User: What is the target, and where does the binder sit on it?

Model: The target is a polyketide cyclase, or possibly one domain of it. The binder, a nanobody, covers a site made of strands, loops and a helical stretch, where leucines, valines and prolines lie beside several aspartates. All the complexes here are modeled, and the binding outcomes are predicted from them, not measured.

User: Here is the target sequence: MPVMQSRIIHLSVEKPWAEVYDFAANPGNMPRWAAGLAGGLEADGEDWIAKGGPLGEVRVNFAPHNEFGVIDHVVTLPDGLKVYNALRVTPNGSGTEVSFTLLRLEGMTDEDFEQDASAITADLEMLKSLLEAD

And here is the starting nanobody: EVQLVESGGRLVRTGGSLRLSCAASGRLSGFTITGWFRQAPGKEREVVAAIARSNGKTWHADFVKGRFTISRDNAKNTVYLQMNSLKPEDTAVYYCAAVEVLRNGAAYTDYWGQGTQVTVSS

Here is the predicted structure of the unmutated complex.
């Protein structure tokens, strides 16, 4: 498999690292900031389920709790495709840097890649807004 | 915003063939899964077939396997259902639906068409 095109999407949150990690790493909070999950996530053993509507379920497996800011998760789409999402939080002075490494998946057009990047940017901006409002 | 418009439903005789079309207006992501559903009077809506936009992987319900084939034309933003060897029990309103799945956090958005009537006479 060749090295895929990539883009790092990032922003700073003016809140302490531990607070940002605790909020963002909690799958129960993800529907509040990830627009496509507004319908919720339900725990199912080690996985979490987002109802995919009439065409199937979406499964999410999260990195376990850790001290390194890793919030990576694997999404299994209804067609069985697995997508690795590299979401990280690191200290940035008194705040936190949130970053997502977006990889261009096989079959993505340029428009697909840009739309994916825009959706991730909007989600991270919502995460920032929620954290900084408190 | 995506709108789905079904077409091609009509009256056909038992053993006949028919092709349904589902045209999408607006932008669908490469992770979109589009499917056909049907609802006969007094019955619950049931999945008939589905296809993934990205890789063309298909699923067909057992009751239509060998008779119905789902396909796509991504350039026209259109999904088709070829229906062969039609039976009276295939009589139903056929609905097109699309699910747009985004990778980060598994975003899920459903789009539904208005439906197209298929009637199979004896």
């Amino acid at each position: 498999m060749p090295v895929m095109q990539s883009r790092i999407i990032h922003l700073s949150v003016e809140k302490p690292w531990a607070e940002v990690y605790d909020f963002a790493a909690n799958p129960g909070n993800m529907p509040r900031w990830a627009a496509g999950l507004a319908g919720g996530l339900e725990a199912d053993g080690e996985d979490w389920i987002a109802k995919g509507g009439p065409l199937g379920e979406v499964r999410v497996n999260f990195a376990p709790h850790n001290e390194f800011g890793v919030i990576d998760h694997v999404v299994t789409l209804p067609d069985g495709l697995k997508v690795y999402n590299a979401l990280r939080v690191t200290p940035n002075g008194s705040g936190t840097e949130v970053s997502f490494t977006l990889l261009r998946l096989e079959g993505m057009t340029d428009e697909d890649f840009e739309q994916d990047a825009s959706a991730i940017t909007a989600d991270l901006e919502m995460l920032k807004s929620l954290l900084e409002a408190d | 915003e995506v709108q789905l418009v079904e077409s091609g439903g009509r009256l056909v005789r038992t053993g006949g063939s028919l092709r349904l079309s589902c045209a999408a207006s607006g932008r669908l992501s490469g992770f979109t899964i589009t499917g056909w559903f049907r609802q006969a009077p007094g019955k619950e809506r049931e999945v008939v077939a589905a296809i993934a936009r990205s890789n063309g992987k298909t699923w067909h319900a057992d009751f239509v396997k060998g008779r119905f084939t789902i396909s796509r034309d991504n350039a026209k933003n259109t999904v088709y259902l070829q229906m062969n060897s039609l039976k009276p029990e295939d009589t139903a309103v056929y609905y097109c639906a699309a699910v747009e799945v985004l990778r980060n956090g598994a975003a899920y958005t459903d789009y539904w068409g208005q439906g197209t009537q298929v009637t199979v006479s004896s």

Numbering is sequential along each chain, with no antibody scheme. Each round is compared with the parent sequence, meaning the best design so far. What does threonine in place of Ser29 do?

Model: Ser29, in the binder's CDR1 loop, only grazes the target's Asp112 and Gln115. The variant ranks worse and is set aside. It has no reliable pose, and such faint original contacts do not explain the loss.

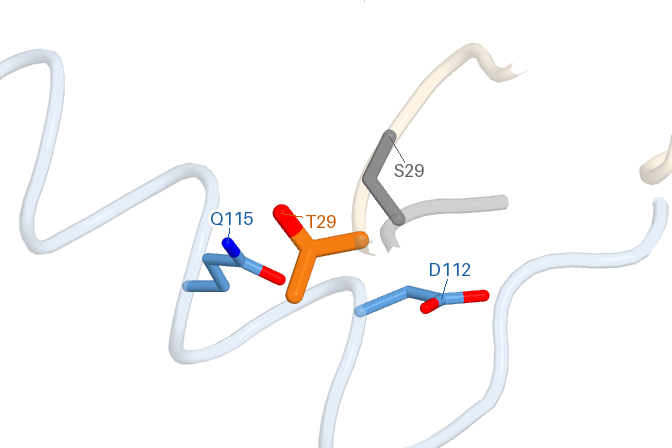
Threonine (orange) in place of Ser29 (gray), laid onto the parent's pose, with target residues Asp112 and Gln115 in blue. In every panel, a dashed line is a polar contact in that particular model; the text goes by what most predictions agree on, which may be fewer bonds.

User: What about threonine in place of Arg27, together with lysine in place of Ala106?

Model: Arg27, in CDR1, hydrogen-bonds to the target's Thr109 and forms salt bridges with Glu111 and Asp112. Ala106, in CDR3, rests against target Val58. The pair is disfavored by the calculation, and its placement is uncertain. Either losing the charge pairing or putting a charge beside valine could be responsible.

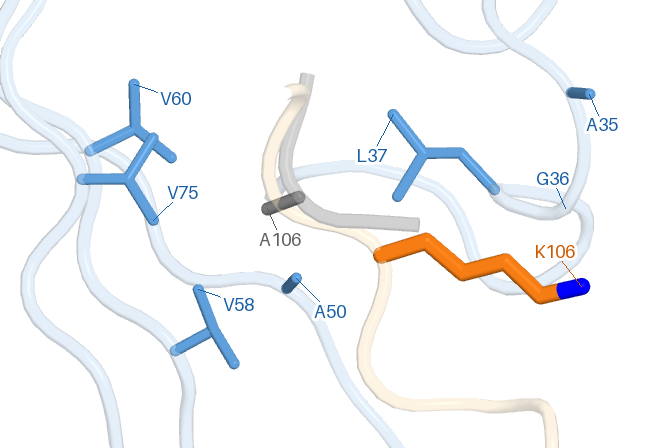
Lysine in place of Ala106, with target Leu37, Val58 and Val75.

User: And proline in place of Val101?

Model: This CDR3 valine lies against the target's Leu77. With proline, the nanobody is less likely to bind, by the model. No dependable pose emerges, but proline restricts the backbone and removes its amide hydrogen, which may distort this part of the loop.

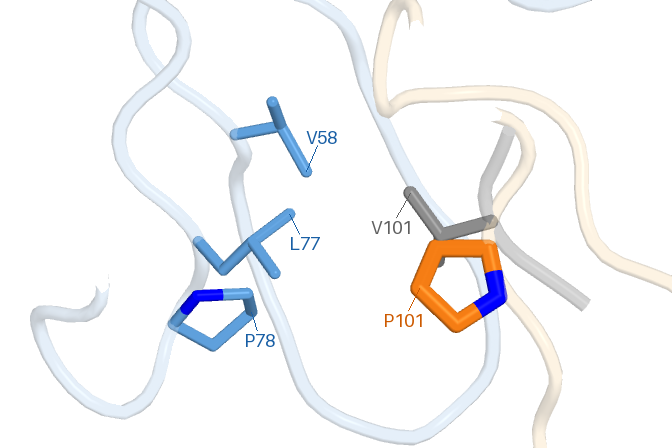
Proline in place of Val101, with target Val58, Leu77 and Pro78.

User: How does glutamate in place of Gly105 fare?

Model: Gly105, in CDR3, makes only glancing contact with the target's Leu37 and Asn85. The ranking hardly moves, so the parent sequence stays. The glutamate cannot be placed with confidence, though the result suggests that glycine is not essential here.

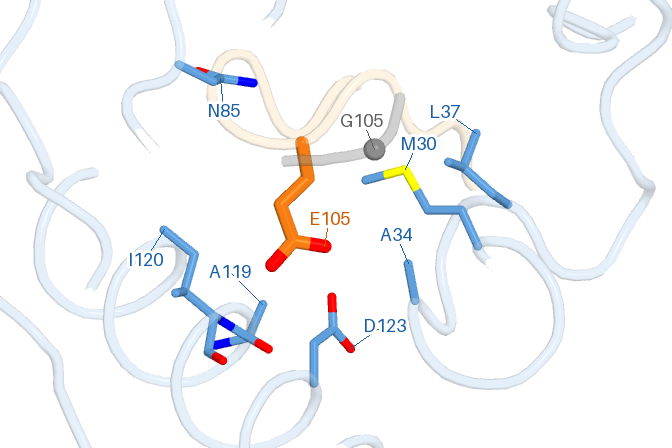
Glutamate in place of Gly105, with target Leu37, Asn85 and Ile120.

User: What happens with isoleucine in place of Arg27?

Model: This removes the arginine that reaches the target's Thr109, Glu111 and Asp112, with no accompanying mutation. The variant is predicted to bind worse. Its pose is unresolved, but an acidic patch plausibly prefers a long, positive side chain to a branched hydrocarbon.

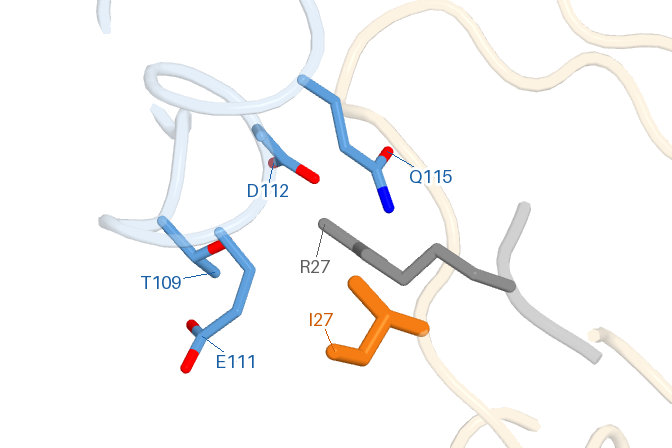
Isoleucine in place of Arg27, with target Thr109, Glu111 and Asp112.

User: And phenylalanine in place of Ala106?

Model: The alanine touches the target's Val58. Phenylalanine ranks about the same and is not kept. Without a trustworthy pose, there is no telling whether the ring finds any hydrophobic surface.

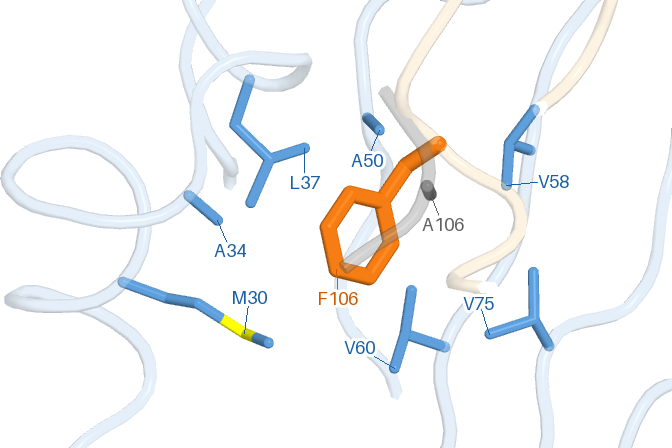
Phenylalanine in place of Ala106, with target Leu37, Val58 and Val60.

User: What does proline in place of Ile33 do?

Model: Ile33, in CDR1, nestles against the target's Leu55 and Pro78. The calculation disfavors the mutation and leaves the pose uncertain. Proline may give up hydrophobic contact, disturb the backbone, or both.

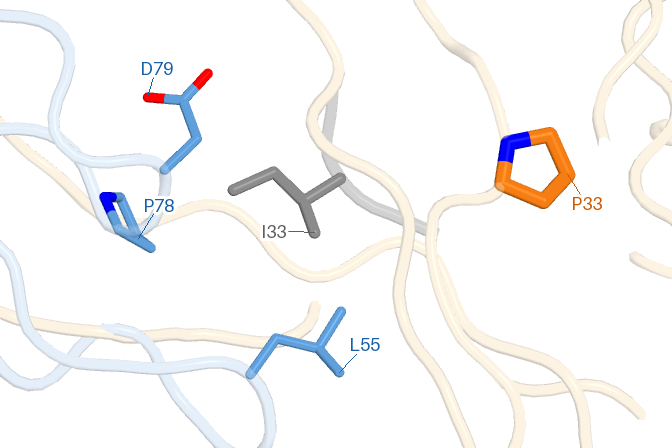
Proline in place of Ile33, laid onto the parent's pose, with target Leu55, Pro78 and Asp79.

User: What about tyrosine in place of Val101, plus serine in place of Gly105?

Model: Val101 contacts the target's Leu77, while Gly105 brushes its Leu37 and Asn85. This variant ranks better and becomes the parent sequence. The tyrosine lies against target Gly52, Leu77 and Pro78 and hydrogen-bonds to the Gly52 backbone, and the serine meets target Gly36.

Elsewhere, the backbones of binder Asn104 and Ala107 gain hydrogen bonds to target Asn85 and Gly36, respectively. Binder Arg27 lets go of target Glu111, and binder Lys57 stops packing against target Asp79. A ring tipped with a hydroxyl seems suited to a hydrophobic patch edged by exposed backbone, but this round cannot assign the credit to either mutation.

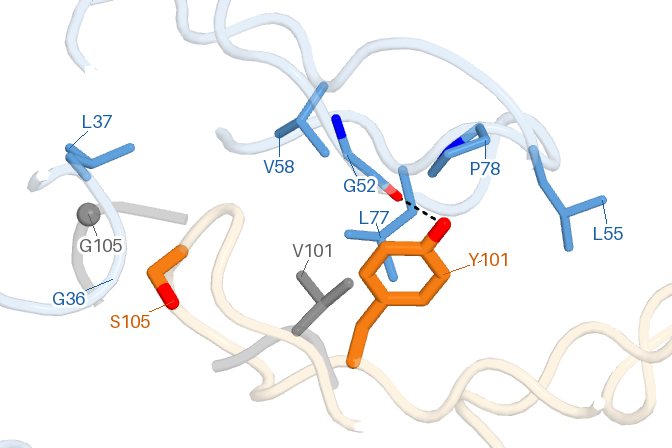
Tyrosine in place of Val101 and serine in place of Gly105, with target Gly36, Gly52, Leu77 and Pro78.

User: How does histidine in place of Phe31 fare?

Model: In the parent sequence, this CDR1 phenylalanine sits among the target's Leu77, Leu81, Val83 and Leu105. The histidine variant is more likely to bind, by the model, and is carried forward. Yet His31 only skims target Leu81. Binder Arg103 also loses its packing against target Leu102 and Asp116, and binder Ala106 loses a backbone hydrogen bond to target Gly36. The contacts do not explain the gain.

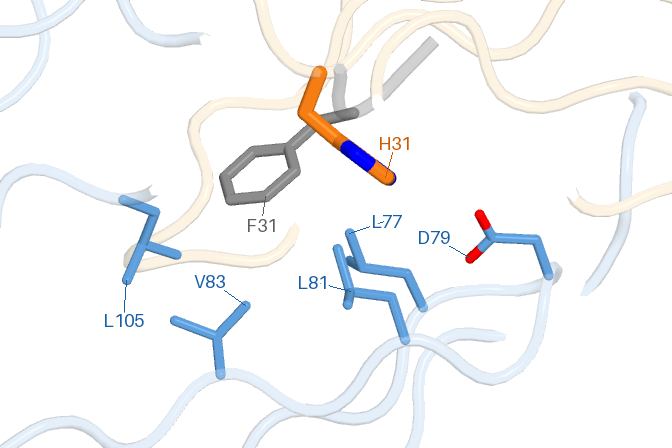
Histidine in place of Phe31, with target Leu77, Asp79, Leu81 and Leu105.

User: And arginine in place of Ser29?

Model: Ser29 is now just within reach of the target's Asp112. Predicted binding is essentially unchanged, so serine stays. The arginine does form salt bridges with target Asp112 and Asp116 and a hydrogen bond to Gln115, while binder Ala107 gains a backbone hydrogen bond to target Gly36. The cost of ordering a flexible side chain and stripping water from charges may offset these additions.

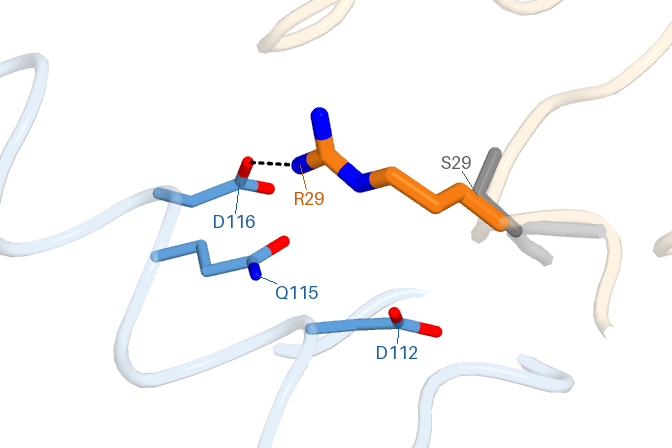
Arginine in place of Ser29, with target Asp112, Gln115 and Asp116.

User: What happens with tyrosine in place of Ala107?

Model: Ala107, in CDR3, has only slight contact with the target's Gly36. The variant ranks level with the parent sequence and is not adopted. Tyrosine touches Gly36 just as lightly, although binder Arg103 picks up target Met108. The ring probably has little to rest on.

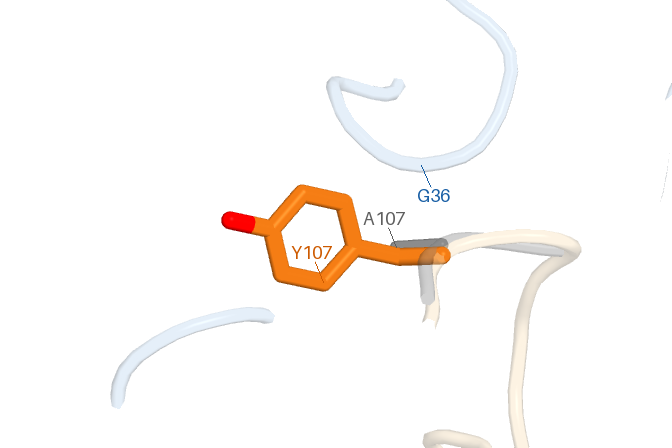
Tyrosine in place of Ala107, with target Gly36.

User: What about phenylalanine in place of Tyr101, along with glycine in place of Asp110?

Model: Tyr101 hydrogen-bonds to the target's Gly52 backbone and covers Leu77 and Pro78. Asp110, also in CDR3, grazes target Pro54. The pair is predicted to bind far worse and yields no reliable pose. Phenylalanine lacks the hydroxyl for that hydrogen bond, and glycine may loosen the base of the loop, so either could contribute.

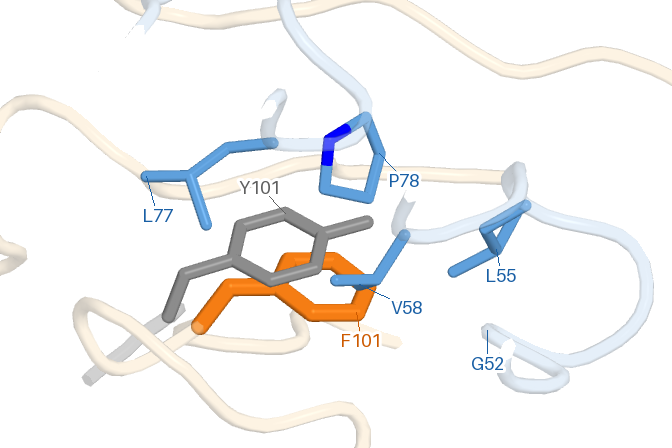
Phenylalanine in place of Tyr101, with target Gly52, Leu77 and Pro78.

User: And proline in place of Arg103?

Model: At this stage Arg103, in CDR3, leans on the target's Val83 and Leu105. Proline is strongly favored by the calculation and joins the parent sequence. Its ring fits against target Leu81, Leu105 and Met108. The binder's His31 and, in CDR2, Ser54 gain hydrogen bonds to target Asp79, and binder Asn55 bonds to that residue's backbone. Binder Asn104 and Ala106 lose their packing against target Ile120 and Val58, respectively.

A compact, nonpolar ring probably suits this hydrophobic patch better than a long, charged chain, and it may also hold the loop in a useful shape.

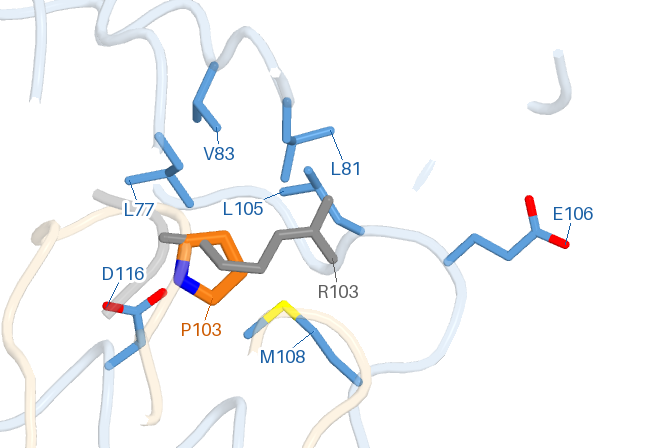
Proline in place of Arg103, with target Leu81, Val83, Leu105 and Met108.

User: What does tyrosine in place of Gly30 do?

Model: Gly30, in CDR1, scarcely reaches the target's Asp79. The model finds the variant about as likely to bind, so glycine remains. The tyrosine hydrogen-bonds to target Glu106 and lies along it and Gly107, while binder His31 gains a bond to the Glu106 backbone. These extra loop contacts bring no evident benefit.

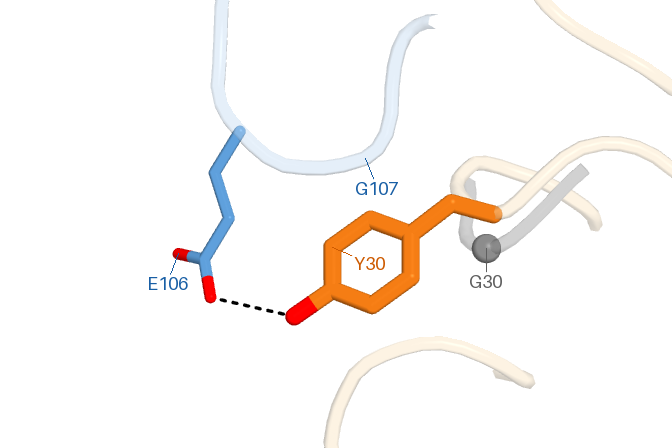
Tyrosine in place of Gly30, with target Glu106 and Gly107.

User: How does proline in place of the binder's Leu102 fare?

Model: This CDR3 leucine rests on Gln115 and Asp116 in the target's helix. The variant ranks far worse and is dropped. Proline keeps only a trace of contact with Asp116. Binder Arg27 loses its salt bridge to target Asp112, and binder Ser54 and Asn55 lose their hydrogen bonds to target Asp79. New contacts appear, from binder Lys57 and Trp59 to Asp79 and from binder Ala106 to target Leu37, but apparently do not compensate. Proline may both shorten the reach to the helix and shift how the nanobody sits.

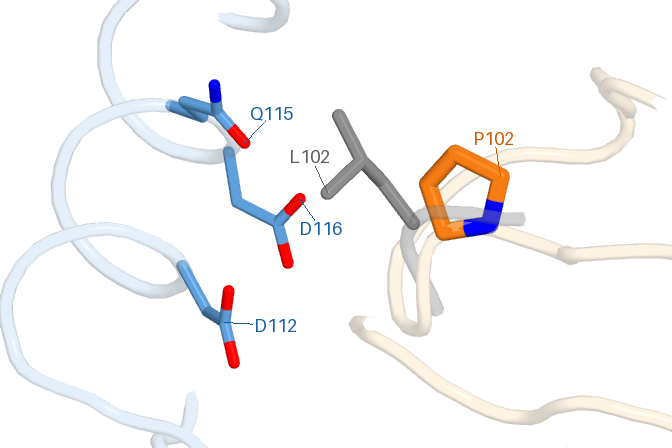
Proline in place of binder Leu102, with target Asp112, Gln115 and Asp116.

User: What about alanine in place of Gly35, with leucine in place of Tyr108?

Model: Gly35, in CDR1, lightly touches the target's Leu55, and Tyr108, in CDR3, lies over its Gly52 and Gly53. By the model, this variant is far less likely to bind. Alanine now presses on Leu55, but leucine only brushes Gly53. A flat ring may cover those glycines better, or the added methyl may crowd the interface; the round does not separate the two.

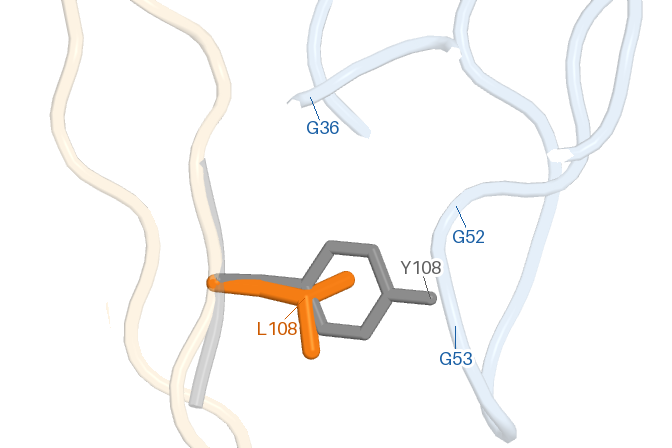
Leucine in place of Tyr108, with target Gly36, Gly52 and Gly53.

User: Which design is best overall?

Model: The one from round thirteen, which ranks far better than the start and has a confidently predicted interface. It carries histidine in place of Phe31, tyrosine in place of Val101, proline in place of Arg103 and serine in place of Gly105.

Its sequence is: EVQLVESGGRLVRTGGSLRLSCAASGRLSGHTITGWFRQAPGKEREVVAAIARSNGKTWHADFVKGRFTISRDNAKNTVYLQMNSLKPEDTAVYYCAAVEYLPNSAAYTDYWGQGTQVTVSS

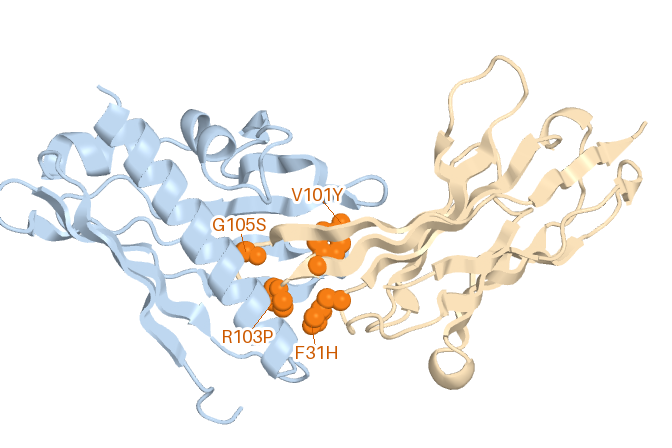
The whole final complex, with the target pale blue, the binder pale orange and the side chains that differ from the start as orange spheres.

User: So what does this target want from a binder?

Model: The predictions favor hydrophobic packing bordered by polar partners for the target's aspartates. In CDR3, that means tyrosine at 101 for target Gly52, Leu77 and Pro78, leucine at 102 against the helix, proline at 103 for target Leu81, Leu105 and Met108, and probably an aromatic ring at 108. The binder's Ile33, Phe37 and Val99 supply nonpolar cover around target Pro54 and Leu55.

On the polar side, the favored design pairs binder Arg27 with target Asp112, surrounds target Asp79 with His31, Ser54 and Asn55, and offers Asn104 and Ser105 to target Asp116.

The predictions disfavor proline at binder positions 33, 101 and 102, threonine at 29, and losing the arginine at 27. They also argue against phenylalanine at 101 combined with glycine at 110, and alanine at 35 combined with leucine at 108. Arginine at 29 and aromatic rings at 30, 106 or 107 bring no predicted gain, even where they add contacts.